The target is a bacterial beta-hydroxyacyl-ACP dehydratase.

Target sequence: MMGIRSTEEMNKAPLAVEALLPHRGRMKLVDEVIEVDEEKAVTCSKVNEQWPFFDGNSVSALVLIELVAQTAGICNCWNGIREQGDKFVKKGWLVGVKHSRFFVDAIPLGARIITAIENQFKVENFREIAGTATIDSKLVGEVTLQLIQADSEEHDGDR

Starting minibinder sequence: EPPPKIVIDNDHFLFFSADNPEFQKAQKELRKVLKDKTLTKEEKAKKIKKIAKKFEKISDKNDDFYSFFFKPTPKFYKLLLFVKEKRR

Backbone model:
């Protein structure tokens, strides 16, 4: 039986994005996990031609909604694996976008985005997440999301 | 301090996230529970767990229902485009 990684080991080691998100190909918007802990996550992304809504030169700033969501998913998955191991289900739903502001209309090809999220409120399956996105240390968007996390996997119980 | 280019208020994006009455009903139920100050923490948690199963059931019945944590669908792209058009 393989042992469970310690909390300190999880905090100190950057994890591969593919281990913390199910997204692949053009929908994987996160390139690197910079930080992750129980409440927060910070990621780095570089806009490329495969991103959704790429128009030949740039992407819509509304893509930051998805980027904040994926960064929140990384935080939730990191915590879920620590707490539930193999029973953690990498599934959840966007159920609300609260007050959000975007200071650009579009983000150009090659831009490097730093996305930071923090859990604001948590009860049972519900999460409220505040996120910010910066390019060259300038704020380009603020997004607040409401998410529902799926229940853990059951072996003999109801589903 | 420059003004934002796009603003999403608390309610508009949820309205357009799915043209699905079951989804919209579950969103309204969730909002009501979150705002209800008469519920204990345990009562709120129990109600939220039931509502979460409704979202899962809706997701299981609908190919075009959006979800963060598994394979994204073409519907998510249409939702983002729709929100952009309404906010301009």
């Amino acid at each position: 039986m393989m042992g469970i990684r310690s909390t300190e080991e999880m905090n100190k080691a950057p994890l591969a994005v593919e281990a913390l998100l199910p997204h692949r190909g053009r929908m994987k918007l996160v390139d690197e996990v910079i930080e992750v802990d129980e409440e927060k996550a910070v990621t780095c992304s570089k806009v490329n031609e495969q991103w959704p809504f790429f128009d030949g030169n740039s992407v819509s700033a509304l893509v930051l909604i998805e980027l904040v969501a994926q960064t929140a998913g990384i935080c939730n998955c990191w915590n879920g694996i620590r707490e539930q191991g193999d029973k953690f289900v990498k599934k959840g739903w966007l159920v609300g976008v609260k007050h959000s502001r975007f200071f650009v209309d579009a983000i150009p090809l090659g831009a490097r985005i730093i996305t930071a999220i923090e859990n604001q409120f948590k009860v049972e399956n519900f999460r409220e997440i505040a996120g910010t996105a910066t390019i060259d240390s300038k704020l380009v968007g603020e997004v607040t999301l409401q998410l529902i996390q799926a229940d853990s996997e059951e072996h003999d119980g109801d589903r | 301090e420059p003004p934002p280019k796009i603003v999403i208020d608390n309610d508009h994006f949820l309205f357009f996230s799915a043209d699905n009455p079951e989804f919209q009903k579950a969103q309204k139920e969730l909002r009501k529970v979150l705002k209800d100050k008469t519920l204990t923490k345990e009562e709120k948690a129990k109600k939220i767990k039931k509502i979460a199963k409704k979202f899962e059931k809706i997701s299981d019945k609908n190919d075009d229902f959006y979800s963060f944590f598994f394979k994204p669908t073409p519907k998510f792209y249409k939702l983002l485009l729709f929100v952009k058009e309404k906010r301009r």

All structures and changes in binding described here are computed predictions, and none has been confirmed by measurement.

The first variant changes the binder's Phe69 to Pro, replacing a loop residue that rests against the target's Gly73, Lys90, Lys91 and Gly92. In a word, the predicted effect is neutral. Proline keeps the lysine contacts and reaches target Pro22, while binder Ser67 and Phe68 lose hydrogen bonds to the target. The loop appears to tolerate some rearrangement, and the starting design remains the running best.

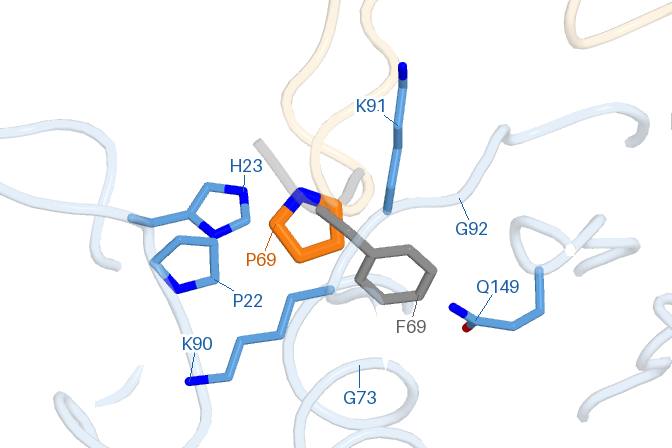
Phe69 to Pro near target Pro22, Gly73 and Lys90 to Gly92, with the old side chain gray, the new one orange and target residues blue. Dashes in these pictures mark polar contacts in a single prediction; the text counts only contacts that most of the models share.

Binder Pro4, in the N-terminal loop, lies against target Arg101 and Phe103 and is mutated to Asp. The predicted outcome is no real change in binding. Aspartate forms a salt bridge with Arg101 and binder Ile8 and Asn10 gain hydrogen bonds, but the Phe103 contact disappears. The polar gains may simply offset lost packing.

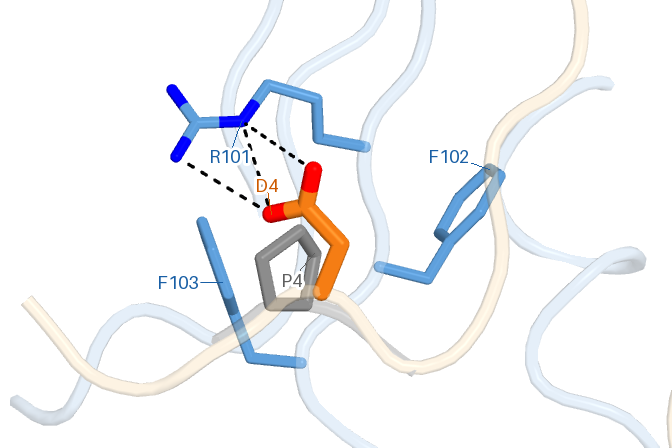
Pro4 to Asp, with target Arg101, Phe102 and Phe103.

Leu30 to Met alters a residue in the binder's second helix that meets target Val95, Phe126 and Ile148. Here the computation gives weaker binding. Methionine keeps Phe126 and Ile148 but loses Val95. Both side chains are hydrophobic, so shape probably matters: branched leucine may fill this patch better than slender, flexible methionine.

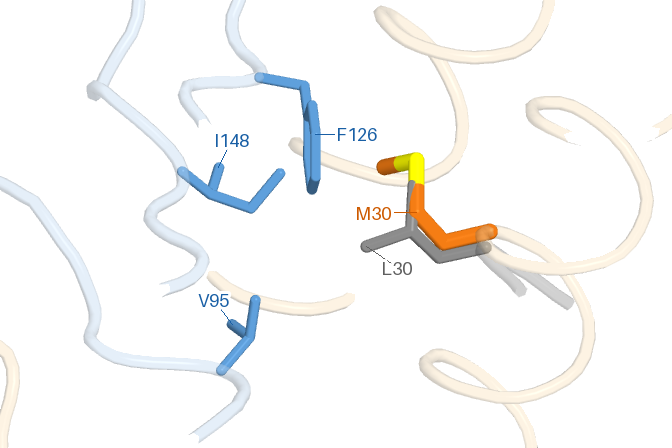
Leu30 to Met, with target Val95, Phe126 and Ile148.

Val7 to Leu enlarges a residue on the binder's strand that only grazes target Ser100. The change is not expected to alter affinity. Leucine reaches target Arg101, while the binder's Ser67 and Phe68 lose hydrogen bonds. This strand pairs with the target through its backbone, which may explain why the side chain matters little.

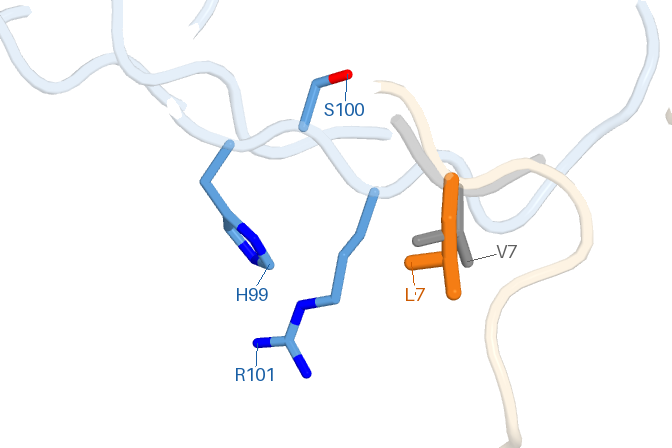
Val7 to Leu, with target His99, Ser100 and Arg101.

In the binder's third helix, Ile48 sits against target Val123 and Phe126, and the next variant changes Ile48 to Arg. The likely effect is that binding gets much weaker. No reliable bound arrangement emerges, so new contacts cannot be described. A long, charged side chain is presumably hard to accommodate against these nonpolar residues.

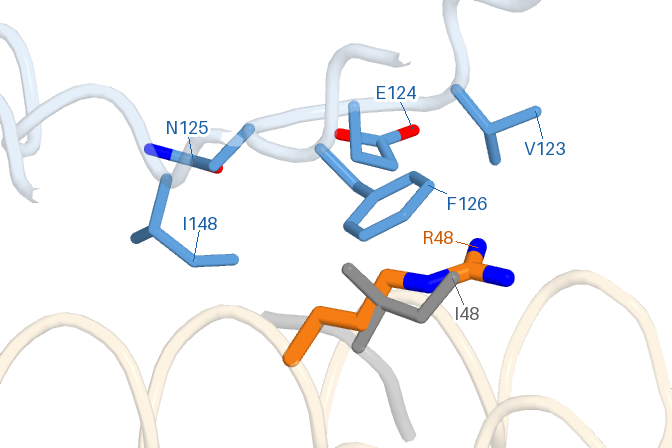
Ile48 to Arg, with target Val123 to Phe126 and Ile148.

Phe13 to Asn removes an aromatic ring in the binder's first helix that contacts target Leu94 and Val97. The prediction can be summed up as neutral. Asparagine only brushes target Val95 to Val97, but binder Phe15 now meets target Ile65 and Val97. That neighboring ring may compensate for the missing one.

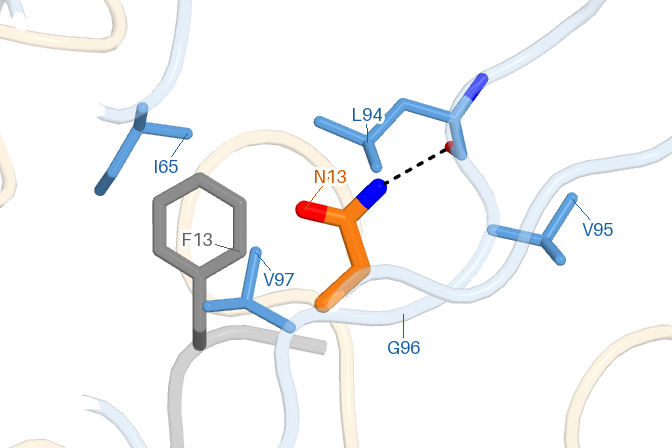
Phe13 to Asn, with target Ile65 and Leu94 to Val97.

Ala52 to Glu places an acid in the binder's third helix, where alanine touches target Asn125. The modelled outcome is a loss of binding. Glutamate hydrogen bonds to the backbone of target Asn125 and Phe126 and touches Ile148, but it also approaches target Asp151. Repulsion between the acids, perhaps with the cost of shedding water, plausibly outweighs the added bonds.

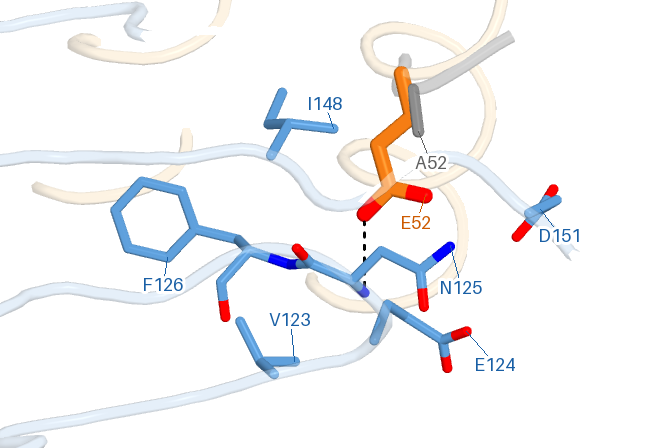
Ala52 to Glu, with target Asn125, Phe126, Ile148 and Asp151.

Binder Leu80, in the fourth helix, leans on target Phe53 and is mutated to Asn. Computed binding is essentially unaltered. Asparagine makes no lasting contact with the target. Binder Tyr77 and Leu81 also cover Phe53, which may make this leucine dispensable.

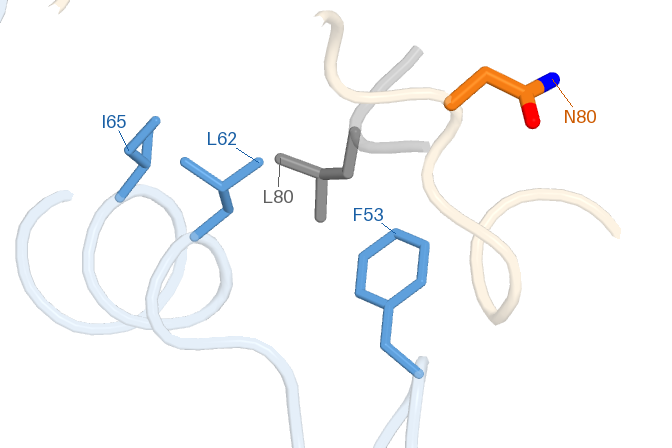
Leu80 to Asn, with target Phe53, Leu62 and Ile65.

Leu14 to Arg changes a residue in the binder's first helix that has only glancing contact with target Gly96 and Val97. The mutation leaves predicted affinity about where it was. Arginine finds no steady partner on the target, although binder Phe76 gains contact with target Phe53. Position 14 seems peripheral enough to accept a charge.

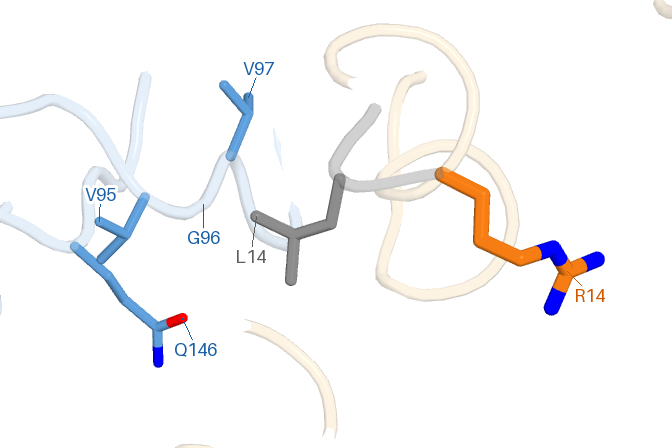
Leu14 to Arg, with target Val95 to Val97 and Gln146.

Leu14 to Val shortens the same binder leucine beside target Gly96 and Val97. Binding is likely to become neither stronger nor weaker. Valine also makes no persistent target contact. Similar results with such different side chains suggest that this position contributes little.

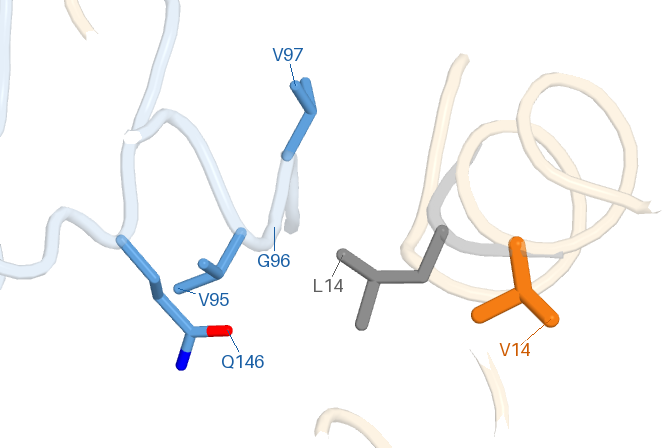
Leu14 to Val, with target Val95 to Val97 and Gln146.

Asn10, in the binder's first helix, touches target Lys98 and hydrogen bonds to the backbone of target His99. The variant Asn10 to Ser is, in a word, neutral in the prediction. The shorter serine scarcely reaches either residue and loses the bond. An exposed hydrogen bond competes with water, so this one may have been worth little.

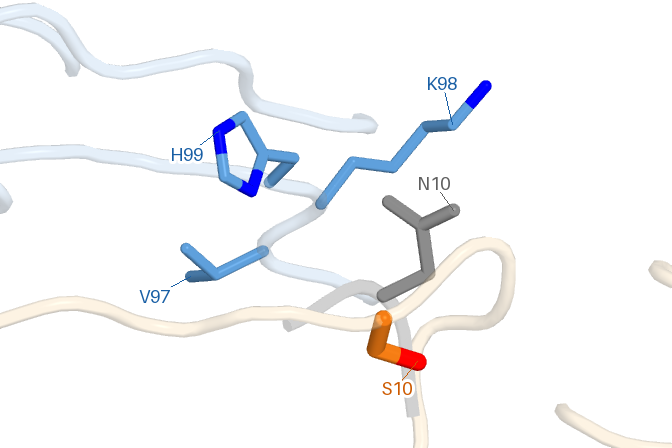
Asn10 to Ser, with target Val97, Lys98 and His99.

Lys49 to Phe replaces a residue in the binder's third helix that forms salt bridges with target Glu124 and Asp151. The predicted outcome is a loss of binding. Phenylalanine still lies against Glu124 but cannot pair with either charge. Together with Ala52 to Glu, this suggests that charge matters along this acidic edge of the target.

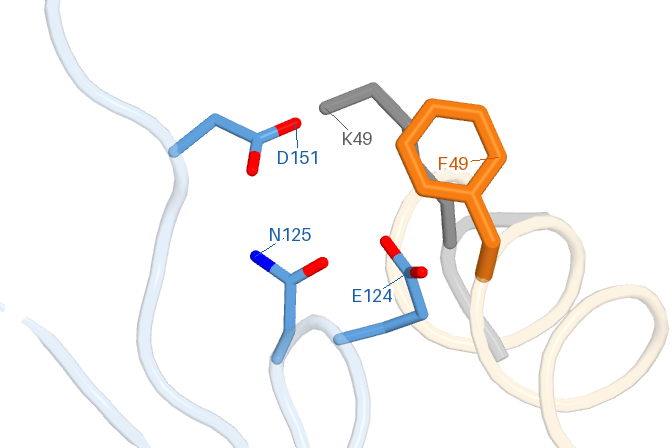
Lys49 to Phe, with target Glu124, Asn125 and Asp151.

Ile48 to Trp returns to the binder residue that meets target Val123 and Phe126. The computation points to far weaker binding. As with arginine, the model cannot place the binder with confidence. Tryptophan is largely nonpolar, so the two results together suggest that this site has little room for a bigger side chain, whatever its chemistry.

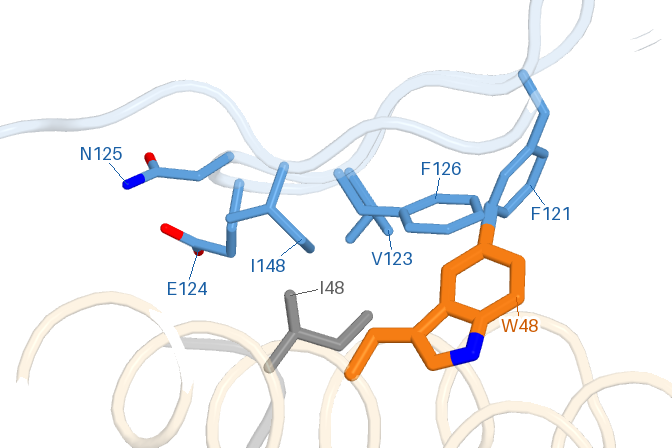
Ile48 to Trp, with target Phe121, Val123, Phe126 and Ile148.

Arg31 to Gln changes a residue in the binder's second helix that has no stable contact with the target. This change increases predicted affinity. Glutamine hydrogen bonds to target Gln146, while binder Ala45 and Phe76 gain contacts with target Glu124 and Leu94, respectively. A shorter, neutral amide, able both to donate and to accept hydrogen bonds, probably suits Gln146 better than arginine does. This variant becomes the running best.

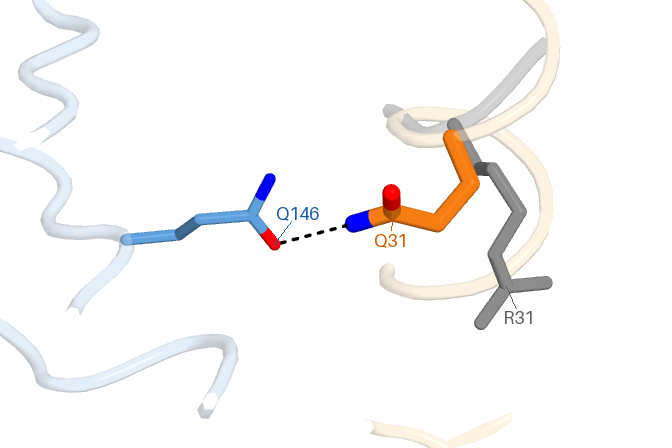
Arg31 to Gln, with target Gln146.

With Gln31 in place, Ser17 to Val alters a residue in the binder's first helix that likewise lacks a steady target contact. The likely effect is that binding gets stronger. Valine does not engage the target either, but the binder shifts its position. Binder Phe69 gains contacts with target Met27 and Pro52, and its backbone hydrogen bonds to target Glu66. Binder Glu56 is no longer close to the like charge of target Asp151, while binder Phe65 and Tyr66 leave target Trp93 and Leu94, respectively. The benefit appears indirect, and the contacts do not show how valine causes the shift. The running best now carries both Gln31 and Val17.

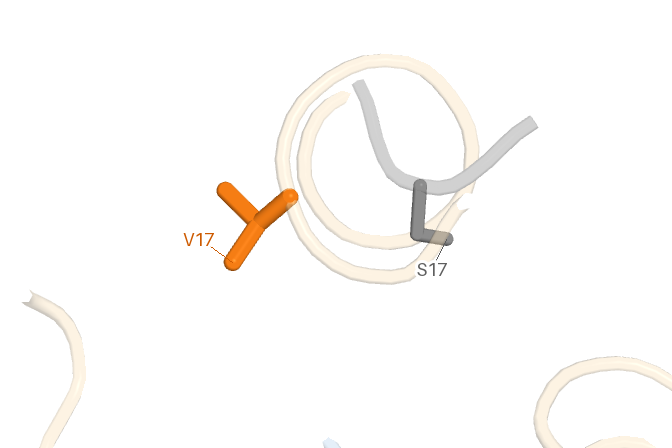
Ser17 to Val, with the old binder laid onto the new pose and no target residue close enough to be drawn.

On that background, Ile48 to Val trims the binder residue facing target Val123 and Phe126. In a word, the modelled result is neutral. Valine keeps Val123 but loses Phe126, and binder Glu56 again comes near target Asp151. The site evidently tolerates a slightly smaller branched residue far better than a large one. The running best keeps Ile48.

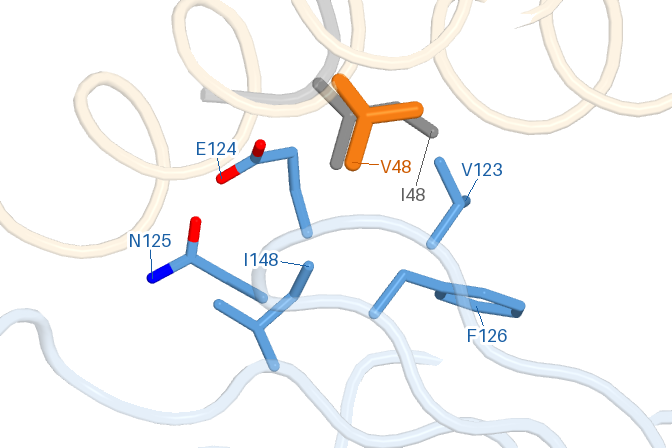
Ile48 to Val, with target Val123 to Phe126 and Ile148.

The overall best design combines Arg31 to Gln with Ser17 to Val. It is predicted to bind far better than the starting design, and its interface is modelled with confidence.

Final sequence: EPPPKIVIDNDHFLFFVADNPEFQKAQKELQKVLKDKTLTKEEKAKKIKKIAKKFEKISDKNDDFYSFFFKPTPKFYKLLLFVKEKRR

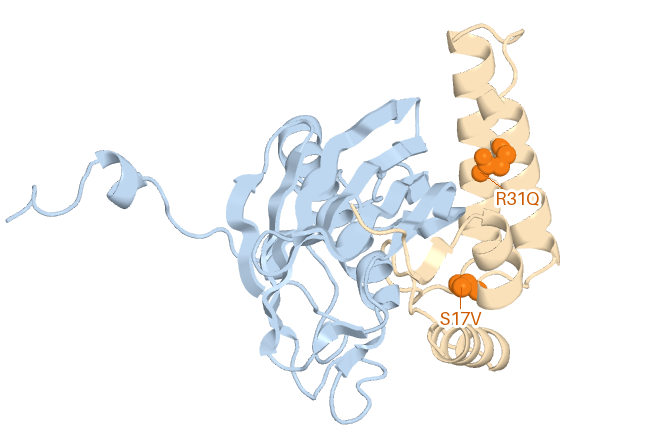
The final complex, with the target pale blue, the binder pale orange and the side chains that differ from the start as orange spheres.

Against this target, the predictions favor well-fitted hydrophobic residues around its Val123 and Phe126: Ile or Val at binder position 48, and Leu over Met at 30. Beside the target's acidic Glu124 and Asp151, they favor Lys over Phe at 49, although its salt bridges do not persist in the final model, and Ala over Glu at 52. They also favor Gln at 31, bonding to target Gln146, and Val at 17, which seems to act through the binder's overall placement.

In the final model, the binder's strand pairs with the backbone of target Ser100 and Phe102, and binder Phe55 covers target Trp93, Val95 and Ile148. The aromatic loop from binder Phe65 to Phe69 spreads over target Glu66, Gly73, Gly92 and their neighbors, while the fourth helix meets target Phe53 and Leu62. Most of these binder residues were not varied, so their importance is inferred from structure alone. Binder positions 4, 7, 10, 13, 14, 69 and 80 tolerate the substitutions tried, though all were tested before the binder shifted. The predictions argue most strongly against a large side chain at 48, and also against losing leucine's shape at 30, replacing the lysine at 49 with an aromatic ring, or adding an acid at 52 beside target Asp151.